Nanobody design against Wag31

An aspartate on one helix of the cell wall synthesis protein Wag31, from Mycolicibacterium sp. GF69, marked the site, together with its acidic neighbours. A loop and a second helix supplied much of the remaining surface.

Target sequence: MADLERQLAEPRDAHDPGAGRHRLTAEEVHNVAFSKPPLFKRGYDEDEVDAFLERVETTLRDPSAAGGLKPADLDGLTFSKPPIGKRGYNEDEVDSFLRLIEIELTQRS

Starting nanobody: QVQLQESGGGLVQAGGSLRLSCAASGYTISNIRIGWYRQAPGKEREFVAAIFGGGVTIYADSVKGRFTISRDNAKNTVYLQMNSLKPEDTAVYYCAATIRRRSSTDYWGQGTQVTVSS

Modelled complex:
Amino acid sequence: MADLERQLAEPRDAHDPGAGRHRLTAEEVHNVAFSKPPLFKRGYDEDEVDAFLERVETTLRDPSAAGGLKPADLDGLTFSKPPIGKRGYNEDEVDSFLRLIEIELTQRS
Amino acid sequence: QVQLQESGGGLVQAGGSLRLSCAASGYTISNIRIGWYRQAPGKEREFVAAIFGGGVTIYADSVKGRFTISRDNAKNTVYLQMNSLKPEDTAVYYCAATIRRRSSTDYWGQGTQVTVSS
Repeated sequence: MADLERQLAEPRDAHDPGAGRHRLTAEEVHNVAFSKPPLFKRGYDEDEVDAFLERVETTLRDPSAAGGLKPADLDGLTFSKPPIGKRGYNEDEVDSFLRLIEIELTQRS
Repeated sequence: QVQLQESGGGLVQAGGSLRLSCAASGYTISNIRIGWYRQAPGKEREFVAAIFGGGVTIYADSVKGRFTISRDNAKNTVYLQMNSLKPEDTAVYYCAATIRRRSSTDYWGQGTQVTVSS
């Protein structure tokens, strides 16, 4: 645990700083946060998004796991609207982060 | 409580650049999410860019390649570098903080006007 926490606190791979390129880590997925959707709009259901992100995190922590997520698993991925009384997560921000996830899964495959 | 103050807006010619600042007080921003949003007259507020704890960045498609978000932890400040500005970038720009994923609210600044003339 201490070694993992120290590694996650270190700068990301500085050896390949190519324009816009970033290797997404399990810790970054664990800690990601999204703003609330715009006023009068309902975003994505928090429970569904969090469950998916947990699968992503697990996949990134164990890259040799046979049952991990693959890029194709993002095809057709949808999230419900939140329950009444909940606003959920900002859809545009979640969608943008899903694109980062897809890129990362593709690079690993 | 997080208090945010934007600055750096103004009038600029198309093709020009501006750098916006989002200075935070009352909370250390090094490990929380800060995003930039904009609202043009008659339109809904839209996402522009965000930087997460750990330094991951995301961008709206309309600004990718032209805008860069960054954070200076020593100054407790997030920046939005806006290059190759277009008239359609004209808006009030806001920054907002989200402390954690399931936060009940976000913290918003008051906004700074950016006007891009042709």

All structures were predictions, and every effect on binding was estimated from the modelled interfaces, with nothing measured. Residues are numbered sequentially along each chain, without an antibody numbering scheme. Each design was made from, and compared with, the best one so far, called the template.

1. Swapping R to V at position 33 and R to Q at position 101 sharply reduced predicted binding. The binder's R33 in CDR1 had formed a salt bridge with target E93, and its R101 in CDR3 another with target D50. The variant could not be placed reliably. Losing positive charge against an acidic surface may have mattered, but neither swap was isolated.

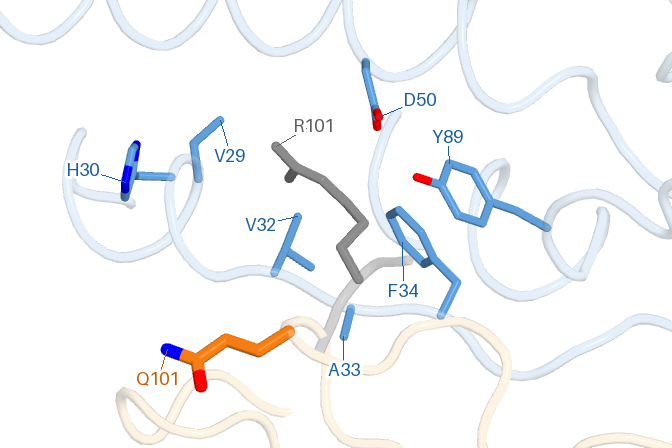
R to Q at position 101, laid onto the template's pose near target V32, D50 and Y89, with the old side chain gray, the new one orange and target residues blue. In every panel, a dashed line is a polar contact in that particular model; the text follows the consensus of the predictions, so the two can differ.

2. With F to L at position 52 and Y to S at position 59, both in CDR2, the modelled interaction got stronger. Leucine covered the same hydrophobic target residues as phenylalanine, V32 and F97. Tyrosine had only grazed target S96 and R99, whereas serine made a backbone hydrogen bond to S96. Smaller side chains may have let the loop settle better. Both swaps entered the template.

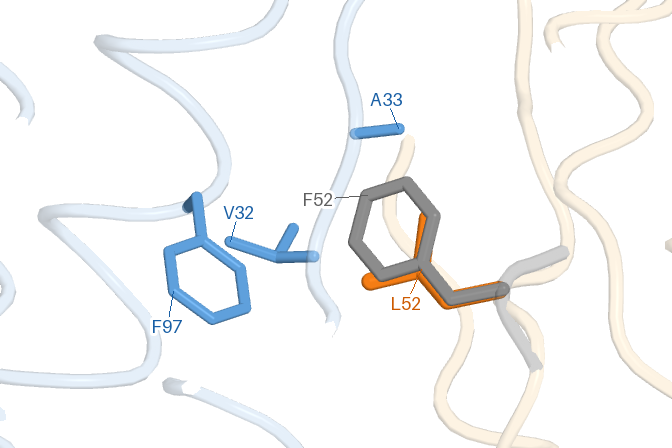
F to L at position 52, with target V32, A33 and F97.

3. V to K at position 56 and D to H at position 106 gave a large predicted loss. The binder's V56 had rested against target E28, while its D106 lay on target S35 and hydrogen-bonded to the K36 backbone. No dependable pose emerged, leaving the responsible swap unclear.

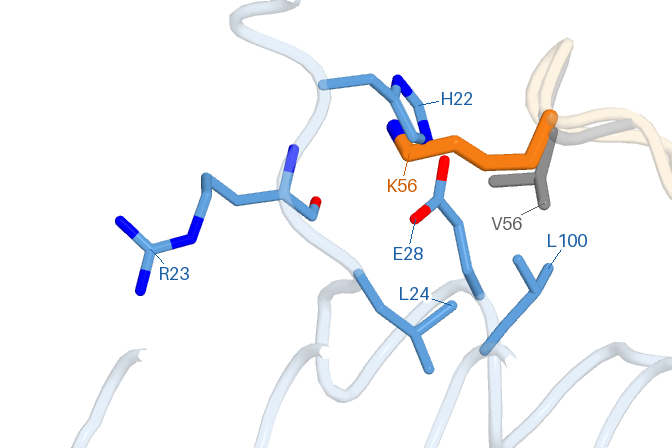
V to K at position 56, laid onto the template's pose near target H22, L24 and E28.

4. Computed binding went up greatly with R to M at position 33 alone. Arginine's salt bridge to target E93 and hydrogen bond to the A33 backbone disappeared, but methionine lay against target A33, F34 and E93. As the pose shifted, binder V56 reached target L24 and binder R101 stopped packing against target V32. A flexible, uncharged chain apparently suited this partly hydrophobic spot better. This design became the template.

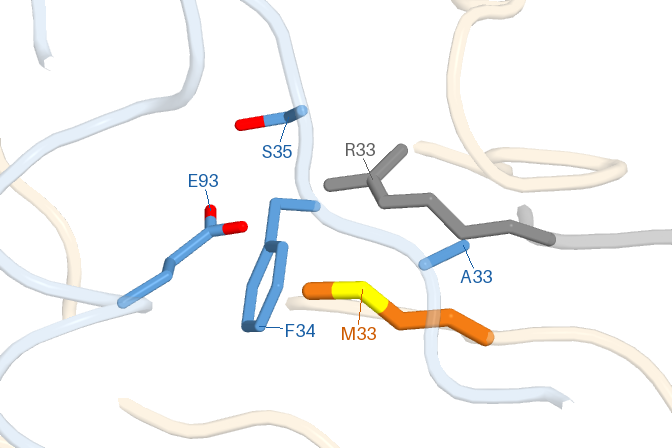
R to M at position 33, with target A33, F34, S35 and E93.

5. The design with I to L at position 51 and S to G at position 103 was a much poorer predicted binder. Neither residue at 51 held a lasting target contact. Glycine lost serine's backbone hydrogen bond to target K36, and binder R102 stopped packing against target E46 and Y89, although binder R101 gained contacts. Glycine may have loosened CDR3, but an internal effect of leucine was also possible.

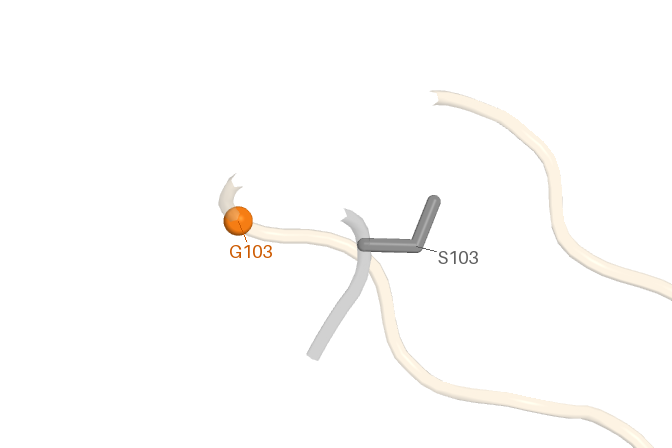
S to G at position 103, with no target residue close enough to be drawn.

6. R to P at position 102 made the modelled interaction far weaker. This CDR3 arginine had formed salt bridges with the target's acidic cluster of E46, D47 and D50 and leaned on Y89. Proline hardly reached that surface, and binder S103 lost its hydrogen bond to target K36. Both the missing charge and proline's constrained backbone probably contributed.

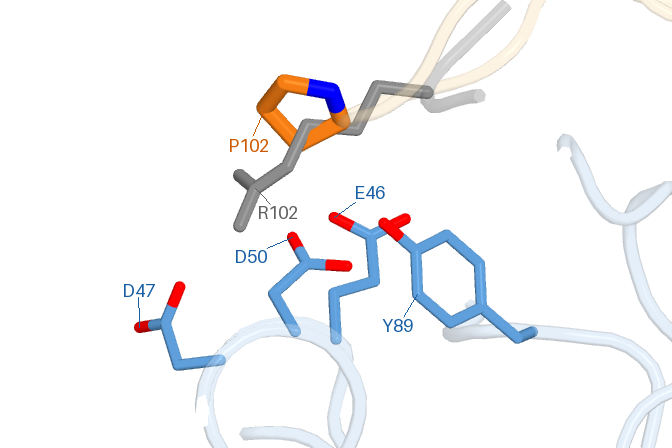
R to P at position 102, with target E46, D47, D50 and Y89.

7. A large predicted loss followed T to S at position 98. Serine still touched target A33, but the pose moved: binder M33 and I58 came off target E93, and binder V56 off target L24. New contacts, including a backbone hydrogen bond from binder G54 to target E28, did not compensate. Threonine's methyl group may have helped seat the base of CDR3.

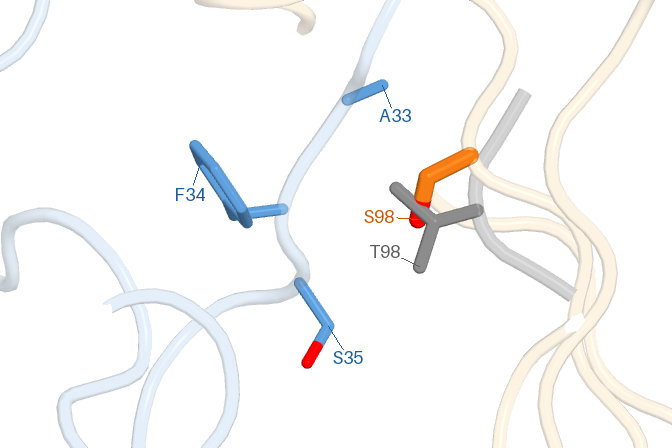
T to S at position 98, with target A33, F34 and S35.

8. With S to Y at position 59 and R to S at position 102, computed binding went down steeply. The template had a backbone hydrogen bond to target S96 at the first position and salt bridges to the acidic cluster at the second. The variant's placement was uncertain. Losing arginine was the likelier cause, given design 6, though the swaps were not separated.

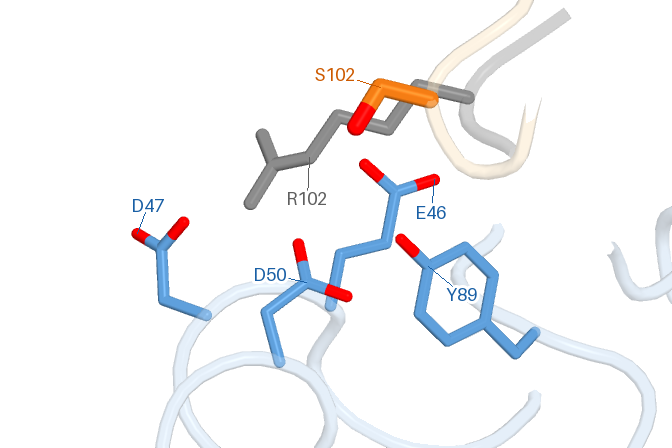
R to S at position 102, with target E46, D47, D50 and Y89.

9. G to E at position 55 and V to L at position 56 left predicted binding essentially unchanged. Glycine had skimmed target H22 and E28, and glutamate found no stable partner. Leucine kept valine's contacts with H22 and E28 while trading target L24 for L100. Other contacts with target A33, F97 and S96 slipped, yet this edge of CDR2 seemed tolerant. Neither swap was kept.

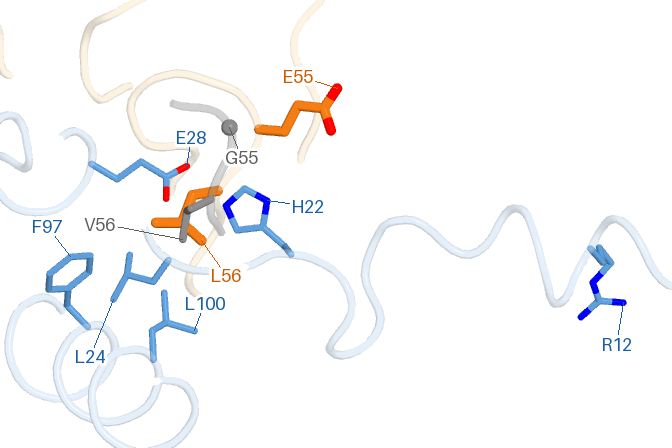
V to L at position 56 and G to E at position 55, with target H22, L24, E28 and L100.

10. Reverting M to R at position 33 and S to Y at position 59 produced a far poorer predicted binder. Arginine regained its salt bridge to target E93, and tyrosine kept the backbone hydrogen bond to target S96. However, binder L52, V56 and R102 lost packing against target V32, L24 and Y89, respectively. This agreed with design 4, although tyrosine may have shared in the loss.

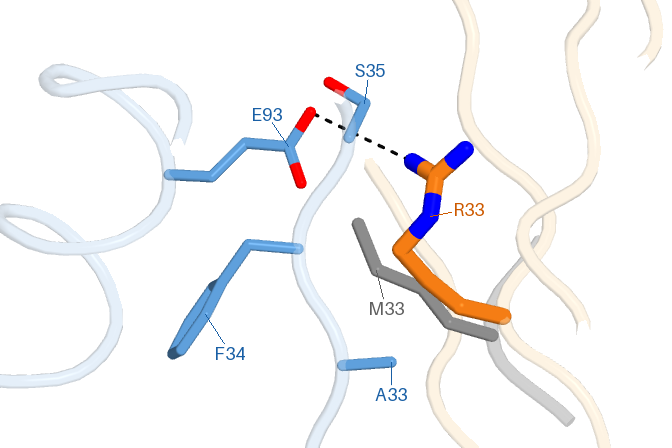
M to R at position 33, with target A33, F34, S35 and E93.

11. Predicted binding was greatly reduced by R to G at position 101. Arginine had hydrogen-bonded to the backbone of target V29, H30 and V32, paired with D50 and lain against Y89. With glycine, no trustworthy pose was found. The long chain and its charged, hydrogen-donating tip probably anchored CDR3.

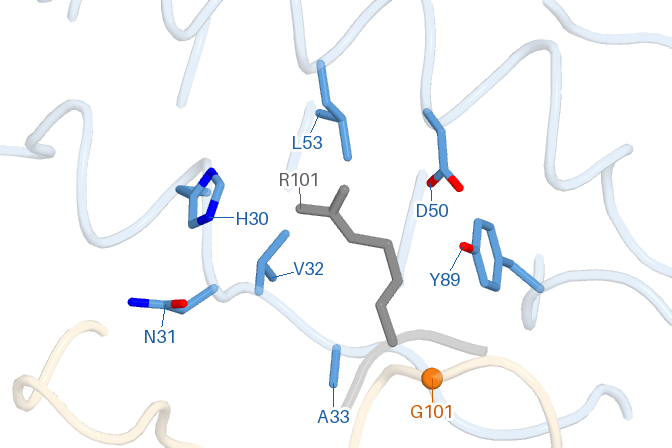
R to G at position 101, laid onto the template's pose near target H30, V32, D50 and Y89.

12. The modelled interaction got much weaker with D to N at position 106. Asparagine preserved the contact with target S35 and the hydrogen bond to the K36 backbone, while a shift in pose took binder R102 off target Y89. These contacts hardly explained so large a loss. The negative charge may have helped near the target lysine or within the arginine-rich CDR3.

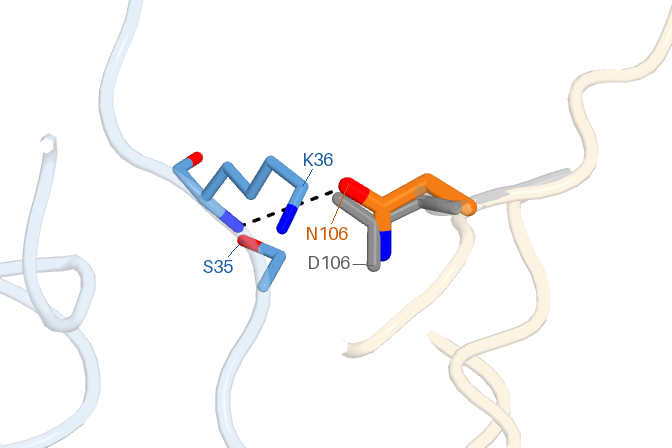
D to N at position 106, with target S35 and K36.

13. G to N at position 55 and D to S at position 106 brought a predicted loss. Asparagine, like glycine, only brushed target H22 and E28. Serine scarcely met target S35, and both it and binder S103 lost their hydrogen bonds to target K36. Binder E44 also lost its salt bridge to target K41, despite some new packing elsewhere. The result fitted a preference for aspartate at 106 without isolating it.

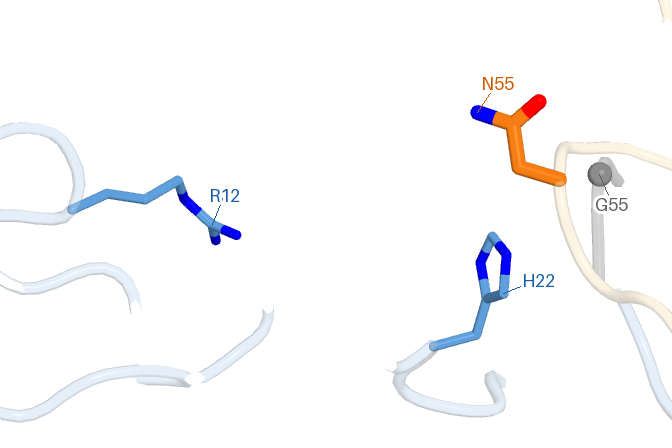
G to N at position 55, with target R12 and H22.

14. After T to H at position 57 and R to Y at position 100, computed binding went down heavily. Both positions stayed marginal, with 57 near target L100 and 100 near target A33. The pose shifted and binder R102 left target Y89, but the contacts offered no clear explanation.

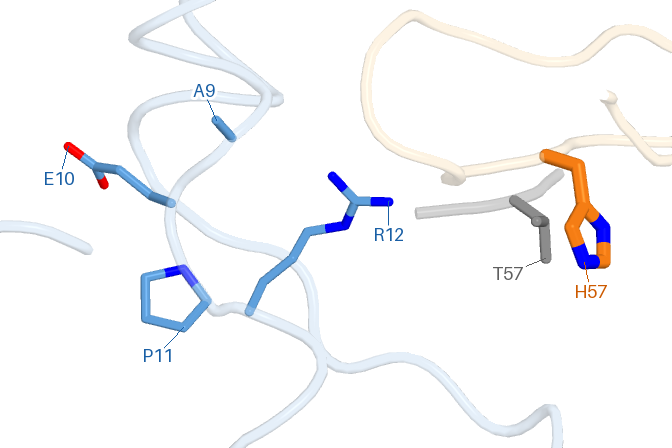
T to H at position 57, with target A9, E10, P11 and R12.

15. M to L at position 33 with R to G at position 102 caused a large predicted loss. Methionine had lain against target A33, F34 and E93, and arginine had engaged the acidic cluster. The complex could not be modelled with confidence. Removing arginine could have sufficed, so little was learned about leucine.

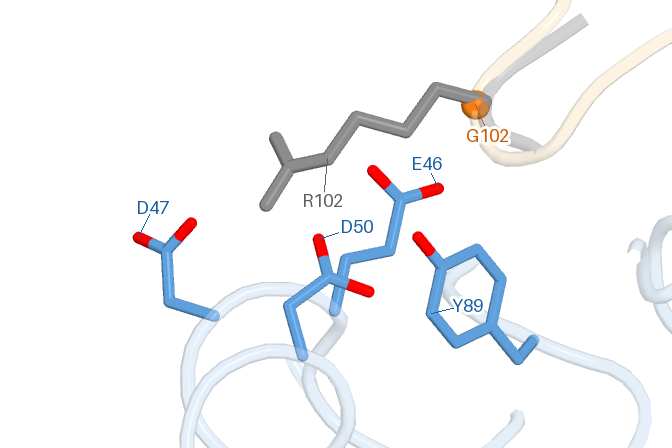
R to G at position 102, with target E46, D47, D50 and Y89.

16. Predicted binding was improved by G to E at position 55 and T to V at position 98. Glutamate remained at the fringe of target H22 and E28, while valine extended threonine's contact with target A33 to F34 and S35. Binder R101 gained packing against target V32 and L53, although binder M33 left target A33 and E93, and binder S59 lost its hydrogen bond. Replacing a hydroxyl with a methyl plausibly suited this nonpolar patch, but valine was never tested alone. Both swaps were kept.

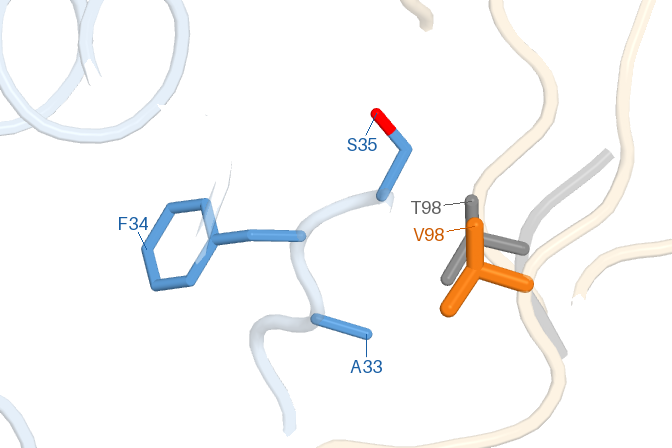
T to V at position 98, with target A33, F34 and S35.

Design 16 was the best overall and a far better predicted binder than the start, with a confidently modelled interface. It carried the new residues M33, L52, E55, S59 and V98.

Final nanobody: QVQLQESGGGLVQAGGSLRLSCAASGYTISNIMIGWYRQAPGKEREFVAAILGGEVTISADSVKGRFTISRDNAKNTVYLQMNSLKPEDTAVYYCAAVIRRRSSTDYWGQGTQVTVSS

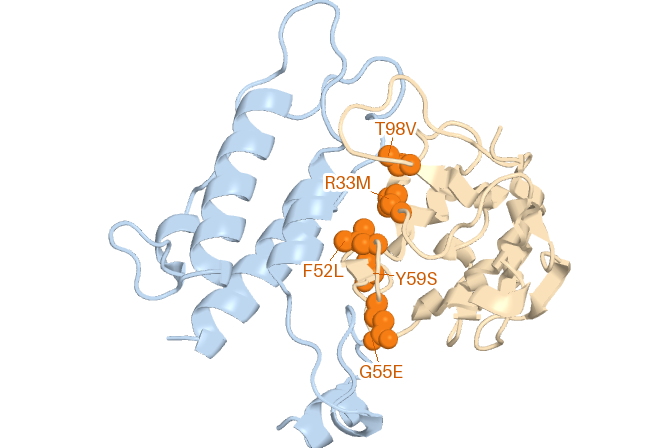
The whole final complex, with the target pale blue, the binder pale orange and side chains that differ from the start as orange spheres.

The predictions favored arginines at binder positions 101 and 102, the first reaching target D50 and the backbone around V32, the second facing E46, D47 and D50. They also favored binder D106 and, less certainly, S103 along the target's K36 backbone. Beside target A33 and F34, methionine was preferred to arginine at 33, and a branched side chain, threonine or probably better valine, at 98. Binder L52 covered target V32 and F97, while binder Y37, F47 and I58 met the helix around target E93, and binder E44 and D61 paired with target K41 and R99; apart from L52, these were never varied. The changes to avoid were removing either anchoring arginine, neutralizing 106, shrinking 98 to serine, and restoring arginine at 33 for the sake of its salt bridge.